Researcher: A leucine at the very end of the chain marks this site on a SPOR domain-containing protein from Brevibacillus. The binder is an antibody Fv.

Target: MWVKWVSIHQSYGLPRAAEDYRQRLKLAHIRSRITSKKSGATFIYNLQVPIGEKDRALQVLHTMKKEMQL

Starting design: VH: EVQLVQSGAEVKKPGESLKISCKGSGYLSTVHFFGWVRQMPGKGLEWMGYIRPFFSLTRYSEKFKVQVTISADKSISTAYLQWSSLKASDTAMYYCARGKRRPSDSLGIDVWGQGTLVTVSS VL: DIVMTQTPLSLSVTPGQPASISCRSSQSFEGGEGNSFLHWYLQKPGQSPQLLIYEVSKRYSGVPDRFSGSGSGTDFTLKISRVEAEDVGVYYCMQSLQDPLTFGQGTKVEIK

Backbone model:
Amino acid sequence: MWVKWVSIHQSYGLPRAAEDYRQRLKLAHIRSRITSKKSGATFIYNLQVPIGEKDRALQVLHTMKKEMQL
Amino acid sequence: EVQLVQSGAEVKKPGESLKISCKGSGYLSTVHFFGWVRQMPGKGLEWMGYIRPFFSLTRYSEKFKVQVTISADKSISTAYLQWSSLKASDTAMYYCARGKRRPSDSLGIDVWGQGTLVTVSS
Amino acid sequence: DIVMTQTPLSLSVTPGQPASISCRSSQSFEGGEGNSFLHWYLQKPGQSPQLLIYEVSKRYSGVPDRFSGSGSGTDFTLKISRVEAEDVGVYYCMQSLQDPLTFGQGTKVEIK
Repeated sequence: MWVKWVSIHQSYGLPRAAEDYRQRLKLAHIRSRITSKKSGATFIYNLQVPIGEKDRALQVLHTMKKEMQL
Repeated sequence: EVQLVQSGAEVKKPGESLKISCKGSGYLSTVHFFGWVRQMPGKGLEWMGYIRPFFSLTRYSEKFKVQVTISADKSISTAYLQWSSLKASDTAMYYCARGKRRPSDSLGIDVWGQGTLVTVSS
Repeated sequence: DIVMTQTPLSLSVTPGQPASISCRSSQSFEGGEGNSFLHWYLQKPGQSPQLLIYEVSKRYSGVPDRFSGSGSGTDFTLKISRVEAEDVGVYYCMQSLQDPLTFGQGTKVEIK
């Protein structure tokens, strides 16, 4: 049975935030990938996780975004 | 609240090694990095580079890449700046700074150490 | 490296008068979030730098509202609506668009 991947974050033009979220997910032992799609003159970057990890991954990102406040 | 406490002033001779430290208080996570900034006497601020402790990722300004080593020990929230062979031109104030990845692709630097004065003279 | 150029390099202000500092980048901050890459720091005499304005116009906690930031593209401005004695020091802009991070040369603000 193949794994269904779902997007939990999109970056427009630059993948750097998506890459940092992916690293945080990796430290939480959550599989993730970044895919890209051309959109006009730029790219859309999708951070994806297996559907069974979606709720846990969203919680990890929520916690990380709180930490990012100055 | 977060504080950065740097190691004390150093008086060294050319050719000697040196490792200075910067200890942060508070929570350290994947969003954080430690940066080093040089300020030569009477001059402006120069970014030297940074380390992201949880990623073991270090980035240097090209000018400093072969001159210093930036490292960290995340278990004690401490960053280091290290020279293998000091020169008189290394005489400066060295600040550490802690910053965060922003939800955007930007970085934010909000906490600075008190500085470490390094004097290198014969 | 992105070069950040500040003008003026020195500014002498009568207390209570406004001050304005310009920062120009060698590259445009385009790419969807241009406003998020320009920051301002103040280094008071004998002190460490401190964050003043982040992401062009956002005041850091504890920074008085007489400080404001604006700009886009290559041109950014820090304004002090009424300069006070505690505002003396060297002001730096800093960009976080590309590694390495880079500072402007600094603008020394003094009271006449």

How should I read the comparisons?

Modeller: Every structure and outcome here is computed, with nothing measured in a lab. Each step is compared with the baseline, the best design so far. Binder residues are labelled heavy or light, and numbering is sequential along each chain, following no antibody scheme.

Researcher: What comes of heavy Y27Q in CDR-H1, together with light Y54F in the framework?

Modeller: Predicted affinity holds about level, so the baseline stays. Heavy Tyr27 rests against target Glu67, whereas glutamine finds no steady partner. Light Phe54 touches target Leu70 as the tyrosine does, and light Phe37 picks up target Arg16. Neither the heavy-chain ring nor the light-chain hydroxyl seems essential.

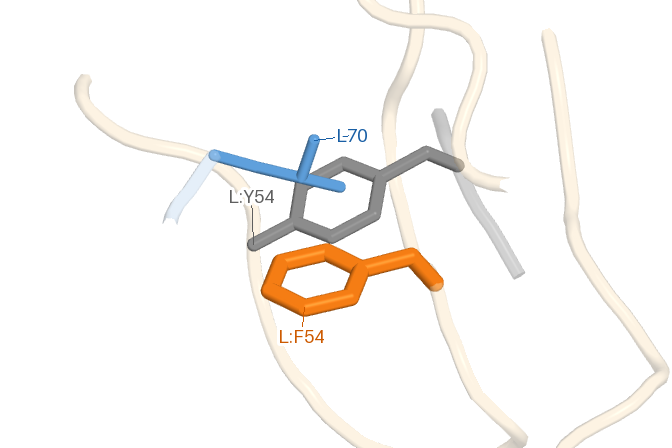
Light Y54F beside target Leu70, with the old side chain gray, the new one orange and the target blue. Each close-up shows one of several predicted models, with close polar atoms joined by dashes; the discussion ignores those that don't recur across predictions.

Researcher: And heavy R102Y in CDR-H3 with light Y60F in CDR-L2?

Modeller: Predicted affinity falls. Both original residues lie against target Leu70, and heavy Arg102 also hydrogen-bonds to the backbone of target Met68. The variant cannot be placed reliably, and neither substitution can be blamed alone.

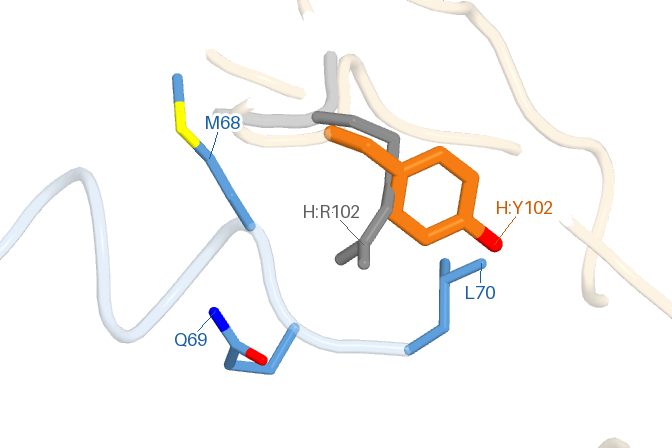
Heavy R102Y, overlaid on the earlier design's pose, near target Met68, Gln69 and Leu70.

Researcher: What about heavy F54L in CDR-H2?

Modeller: It lowers predicted affinity. Heavy Phe54 has no steady target contact and the variant's placement is uncertain, so the contacts leave this unexplained.

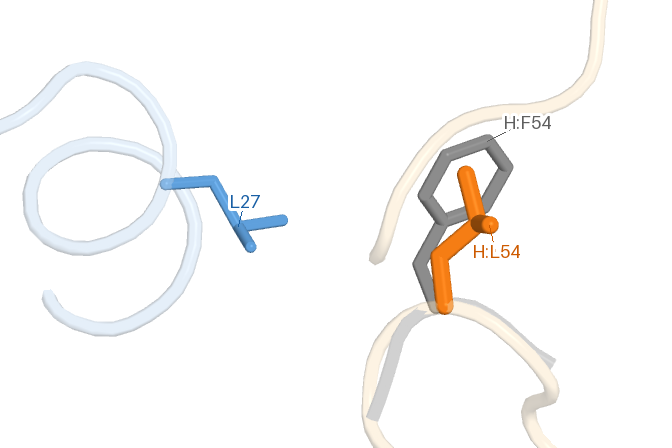
Heavy F54L, overlaid on the earlier design's pose, near target Leu27.

Researcher: How does heavy R101W in CDR-H3 fare?

Modeller: Here too, predicted affinity falls. Heavy Arg101 forms a salt bridge with target Asp20 and touches target Met68, though it sits near the like-charged target Arg16. Tryptophan yields no dependable pose; its broad, rigid ring may fit poorly where a flexible chain lies.

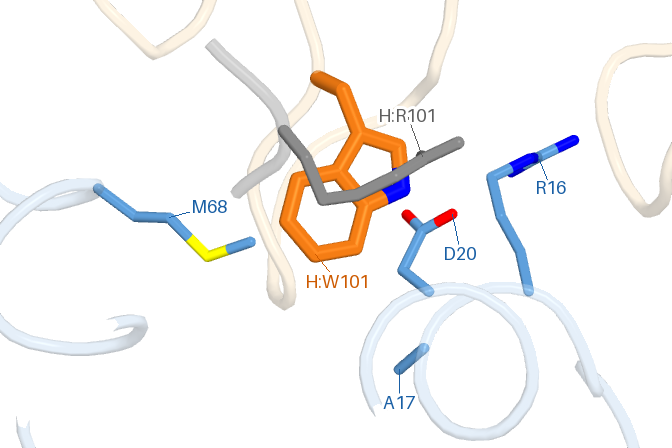
Heavy R101W among target Arg16, Ala17, Asp20 and Met68.

Researcher: What does light G32Y do in CDR-L1?

Modeller: Predicted affinity rises, making this the baseline. Glycine has no lasting contact, while tyrosine lies against target Gly13 and Leu14, and light Phe37 now reaches that leucine too. The ring probably helps by covering a nonpolar patch of this target loop.

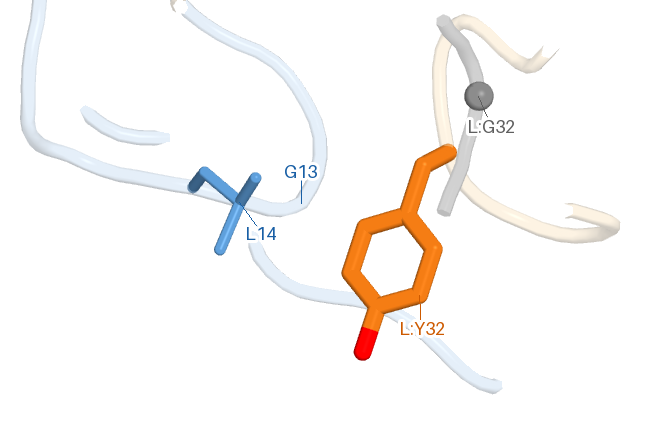
Light G32Y beside target Gly13 and Leu14.

Researcher: And heavy D105L in CDR-H3?

Modeller: Predicted affinity falls sharply. Heavy Asp105 nestles against target Leu14, Arg16 and Ala17, hydrogen-bonds to the backbone of the latter two and makes a salt bridge with the arginine. Leucine's side chain can form none of those polar bonds, and the variant has no reliable placement.

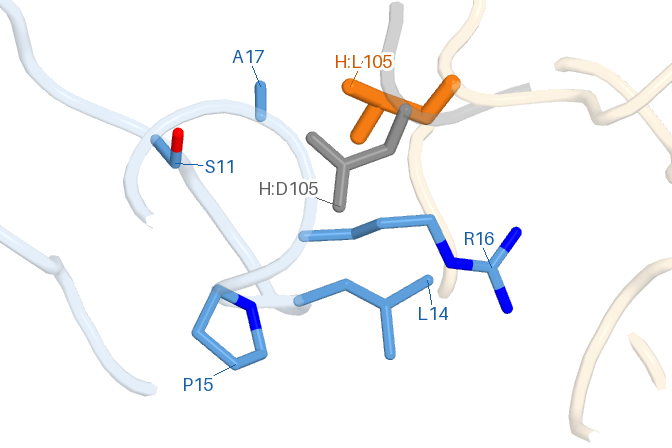
Heavy D105L near target Leu14, Arg16 and Ala17.

Researcher: What about heavy D110L, further along that loop?

Modeller: There is a large fall in predicted affinity. Heavy Asp110 touches only target Leu70, and the variant's pose is uncertain. That contact hardly explains the loss; perhaps aspartate supports the loop's shape.

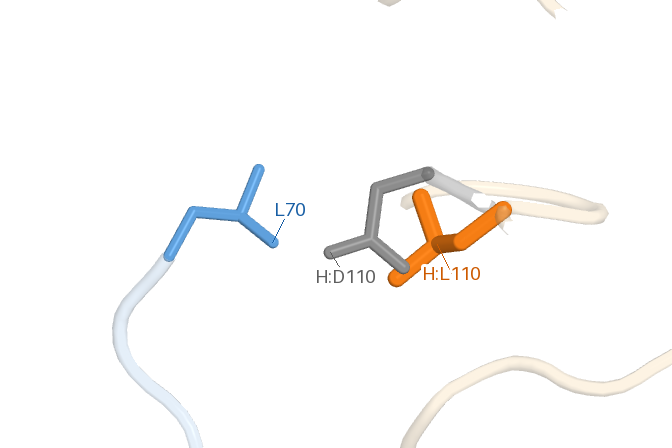
Heavy D110L beside target Leu70.

Researcher: What happens with heavy D105G?

Modeller: Predicted affinity rises, and the substitution joins the baseline. Glycine gives up aspartate's salt bridge and side-chain hydrogen bonds but keeps the backbone hydrogen bond to target Arg16. Those side-chain bonds therefore look dispensable, and leucine's trouble is more likely its nonpolar bulk at the start of the target helix.

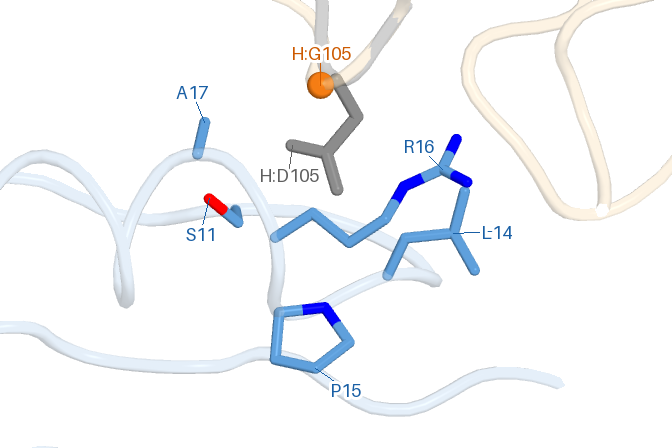
Heavy D105G near target Leu14, Arg16 and Ala17.

Researcher: How about heavy V31E with light G31P, in each chain's first CDR?

Modeller: Predicted affinity falls steeply. Heavy Val31 sits against target Met64, Glu67 and Met68. Glutamate keeps those neighbours and adds a salt bridge to target Arg24, but heavy Ser29 loses its hydrogen bond to target Glu67. Light Gly31 bonds through its backbone to target Thr42, which proline merely grazes. Either charge beside the methionines or a stiffened light loop could be responsible.

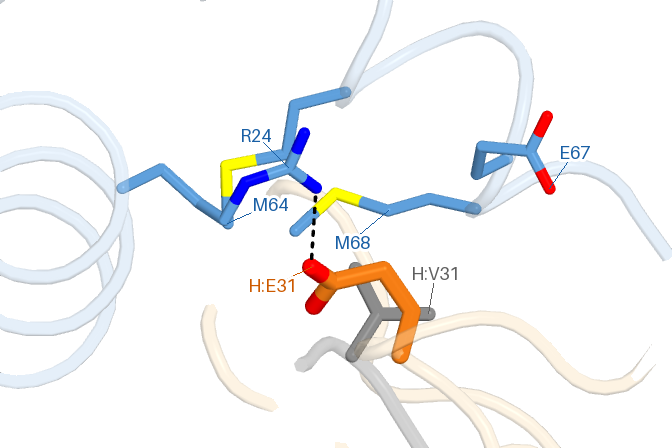
Heavy V31E among target Arg24, Met64, Glu67 and Met68.

Researcher: And heavy V31H with heavy D110Y?

Modeller: The pair lowers predicted affinity. Histidine hydrogen-bonds to the backbone of target Glu67 but lacks valine's contact with target Met64, and heavy Ser29 and Thr30 lose their hydrogen bonds to the target. Heavy Tyr110 still touches target Leu70. Histidine may unsettle CDR-H1, though this step cannot separate the substitutions.

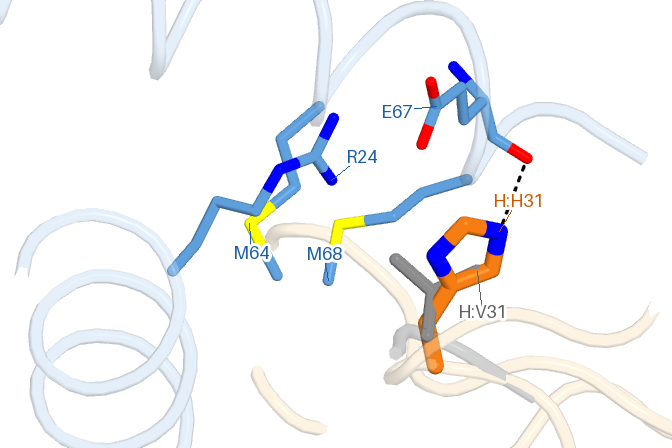
Heavy V31H among target Arg24, Met64, Glu67 and Met68.

Researcher: What does heavy P103I do in CDR-H3?

Modeller: Predicted affinity falls. Isoleucine keeps proline's contact with target Met68 and adds target Lys65 and Gln69, while light Gly31 loses its bond to target Thr42. Proline's restraint on the loop may be worth more than the extra contact.

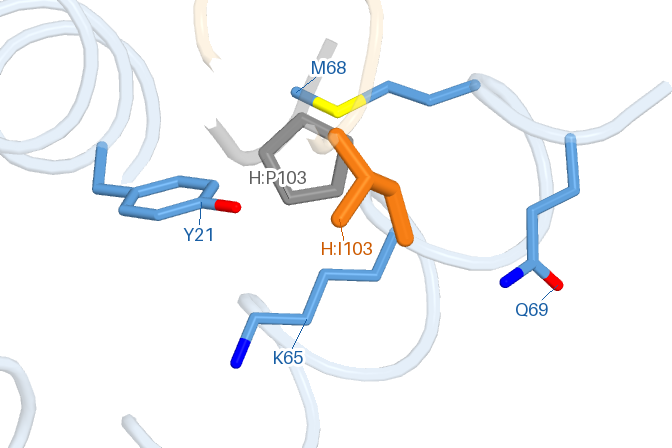
Heavy P103I near target Tyr21, Lys65, Met68 and Gln69.

Researcher: What of heavy T30D in CDR-H1 with heavy G108V in CDR-H3?

Modeller: Predicted affinity rises, and both enter the baseline. Aspartate turns threonine's hydrogen bond with target Arg24 into a salt bridge, despite the nearby negative charge of target Glu67. Valine settles against target Leu70, which glycine only brushes. Heavy Phe55 gains contact with target Asp20, while heavy Gly105 loses its backbone bond. Charge pairing, nonpolar packing or both could explain the gain.

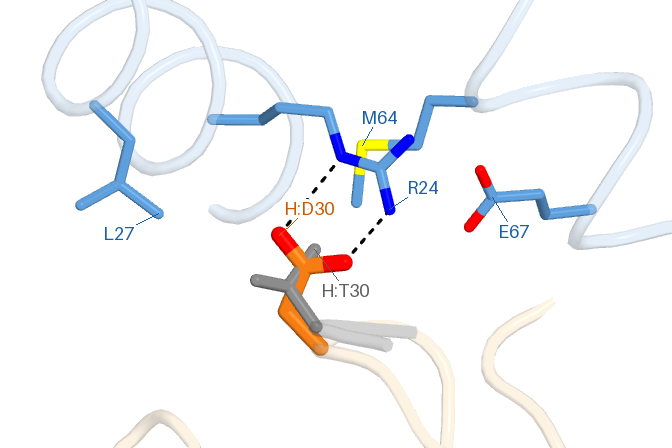
Heavy T30D among target Arg24, Leu27, Met64 and Glu67.

Researcher: How does heavy G105L compare?

Modeller: Predicted affinity falls a long way. Glycine skims target Arg16 and Ala17; leucine presses on both and on target Leu14. Meanwhile heavy Lys100 loses contact with target Leu70, heavy Arg101 with target Met68, and light Tyr32 with target Gly13. Bulk here seems to prop the surfaces apart.

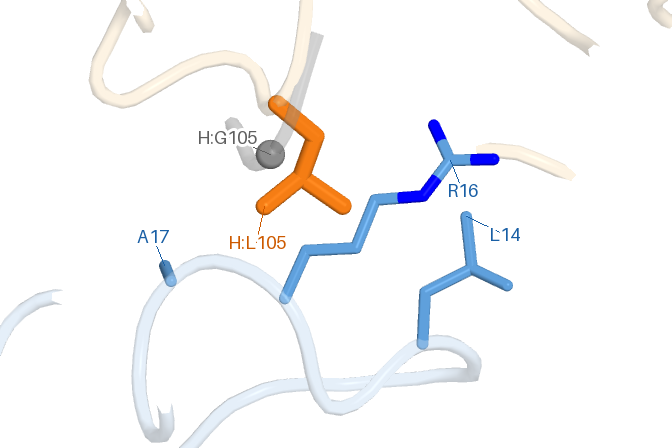
Heavy G105L beside target Leu14, Arg16 and Ala17.

Researcher: And heavy D30E?

Modeller: That brings a fall in predicted affinity. Glutamate keeps the salt bridge to target Arg24, also leans on that residue, and remains near target Glu67. The contacts offer no clear cause, though the shorter acid may suit the spacing better.

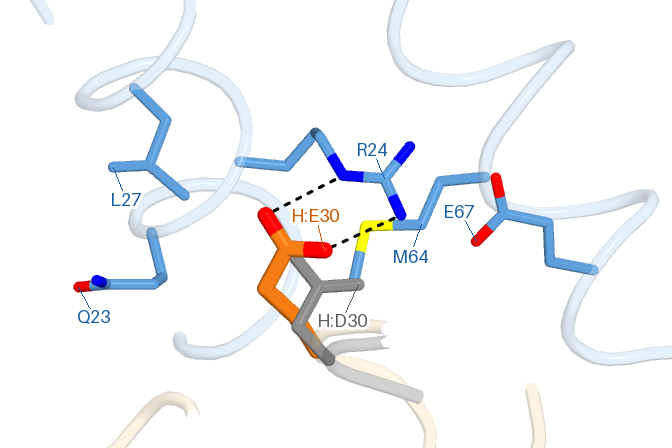
Heavy D30E near target Gln23, Arg24 and Glu67.

Researcher: What about heavy D30W with light Y54N?

Modeller: Predicted affinity falls heavily. Tryptophan lies against target Arg24 and Met64 and hydrogen-bonds to target Glu67, but the salt bridge is gone. Light Asn54 still touches target Leu70, yet heavy Lys100 loses that contact and heavy Val31 loses target Met64. Lost charge, crowding or the missing light-chain ring could each contribute.

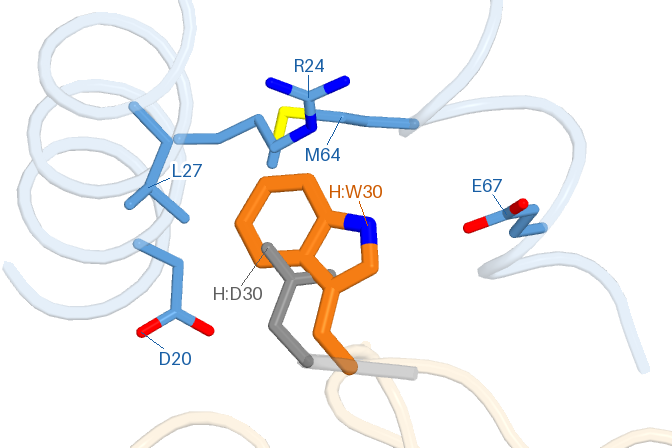
Heavy D30W near target Arg24, Met64 and Glu67.

Researcher: What comes of heavy R101L?

Modeller: Predicted affinity is essentially unchanged, and the baseline keeps arginine. Leucine touches the same target residues, Arg16, Asp20 and Met68. It sheds both the salt bridge to target Asp20 and the repulsion from target Arg16, which may roughly cancel.

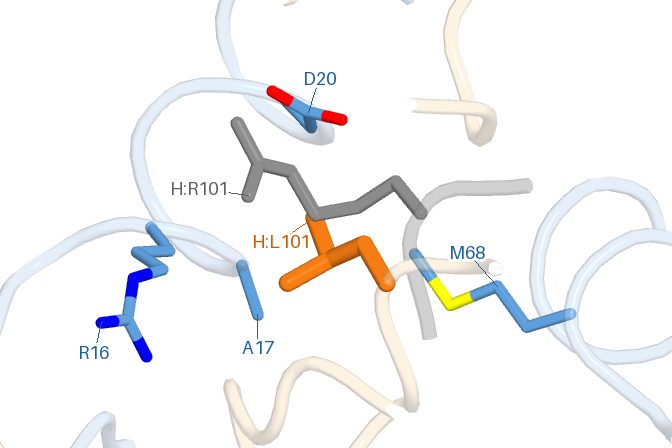
Heavy R101L among target Arg16, Ala17, Asp20 and Met68.

Researcher: And heavy R101W on the present baseline?

Modeller: Predicted affinity falls sharply. Tryptophan keeps arginine's contact with target Arg16 but loses target Asp20 and Met68, and heavy Phe55 also leaves that aspartate. Since leucine is tolerated, shape is a likelier problem than lost charge.

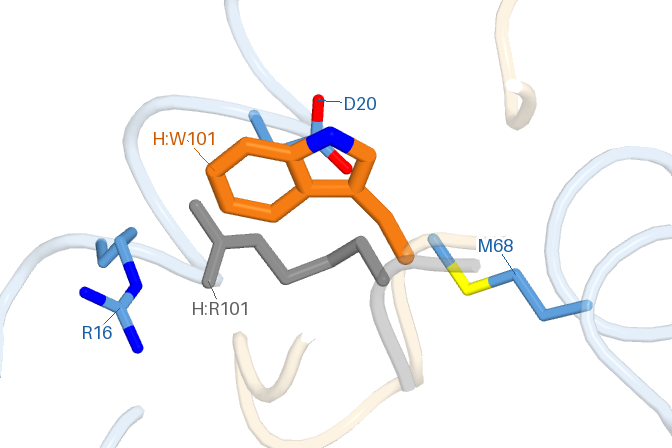
Heavy R101W beside target Arg16, Asp20 and Met68.

Researcher: Which design ranks highest overall?

Modeller: The one carrying light G32Y and heavy T30D, D105G and G108V. Its predicted affinity is far above the starting design's, and its interface is modelled with confidence.

Final design: VH: EVQLVQSGAEVKKPGESLKISCKGSGYLSDVHFFGWVRQMPGKGLEWMGYIRPFFSLTRYSEKFKVQVTISADKSISTAYLQWSSLKASDTAMYYCARGKRRPSGSLVIDVWGQGTLVTVSS VL: DIVMTQTPLSLSVTPGQPASISCRSSQSFEGYEGNSFLHWYLQKPGQSPQLLIYEVSKRYSGVPDRFSGSGSGTDFTLKISRVEAEDVGVYYCMQSLQDPLTFGQGTKVEIK

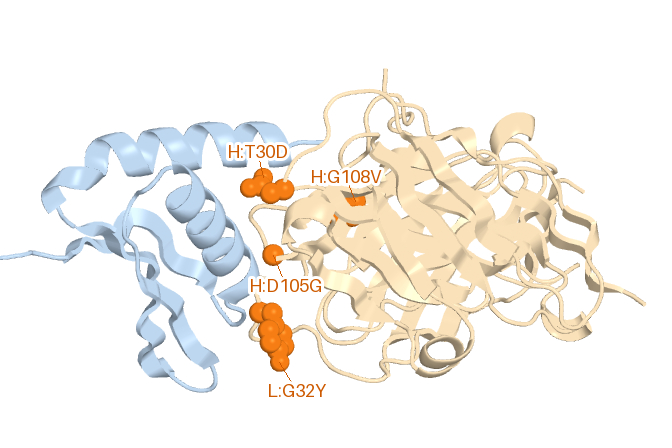
The whole final complex, with the target pale blue, the binder pale orange and side chains that differ from the start as orange spheres.

Researcher: So what does this target want from a binder?

Modeller: The predictions favor surrounding its tail. Heavy Lys100 and Arg102 hydrogen-bond to the backbone there and join heavy Val108, heavy Asp110 and light Tyr54 and Tyr60 around target Leu70. Compact, nonpolar heavy Val31 and Pro103 cover target Met68.

Along the charged helix, they favor a short acid at heavy 30 facing target Arg24, with heavy Arg52 pairing with target Asp20. Heavy 101 takes arginine or leucine, and heavy 105 does best as glycine. Tyrosine at light 32 covers the adjoining target loop.

They disfavor leucine at heavy 54, 105 or 110, tryptophan at heavy 101, isoleucine at heavy 103 and a longer acid at heavy 30. Larger polar residues at heavy 31 also look unpromising, though that evidence comes only from paired substitutions. Added contacts deserve caution wherever they cost the rest of the binder its modelled grip.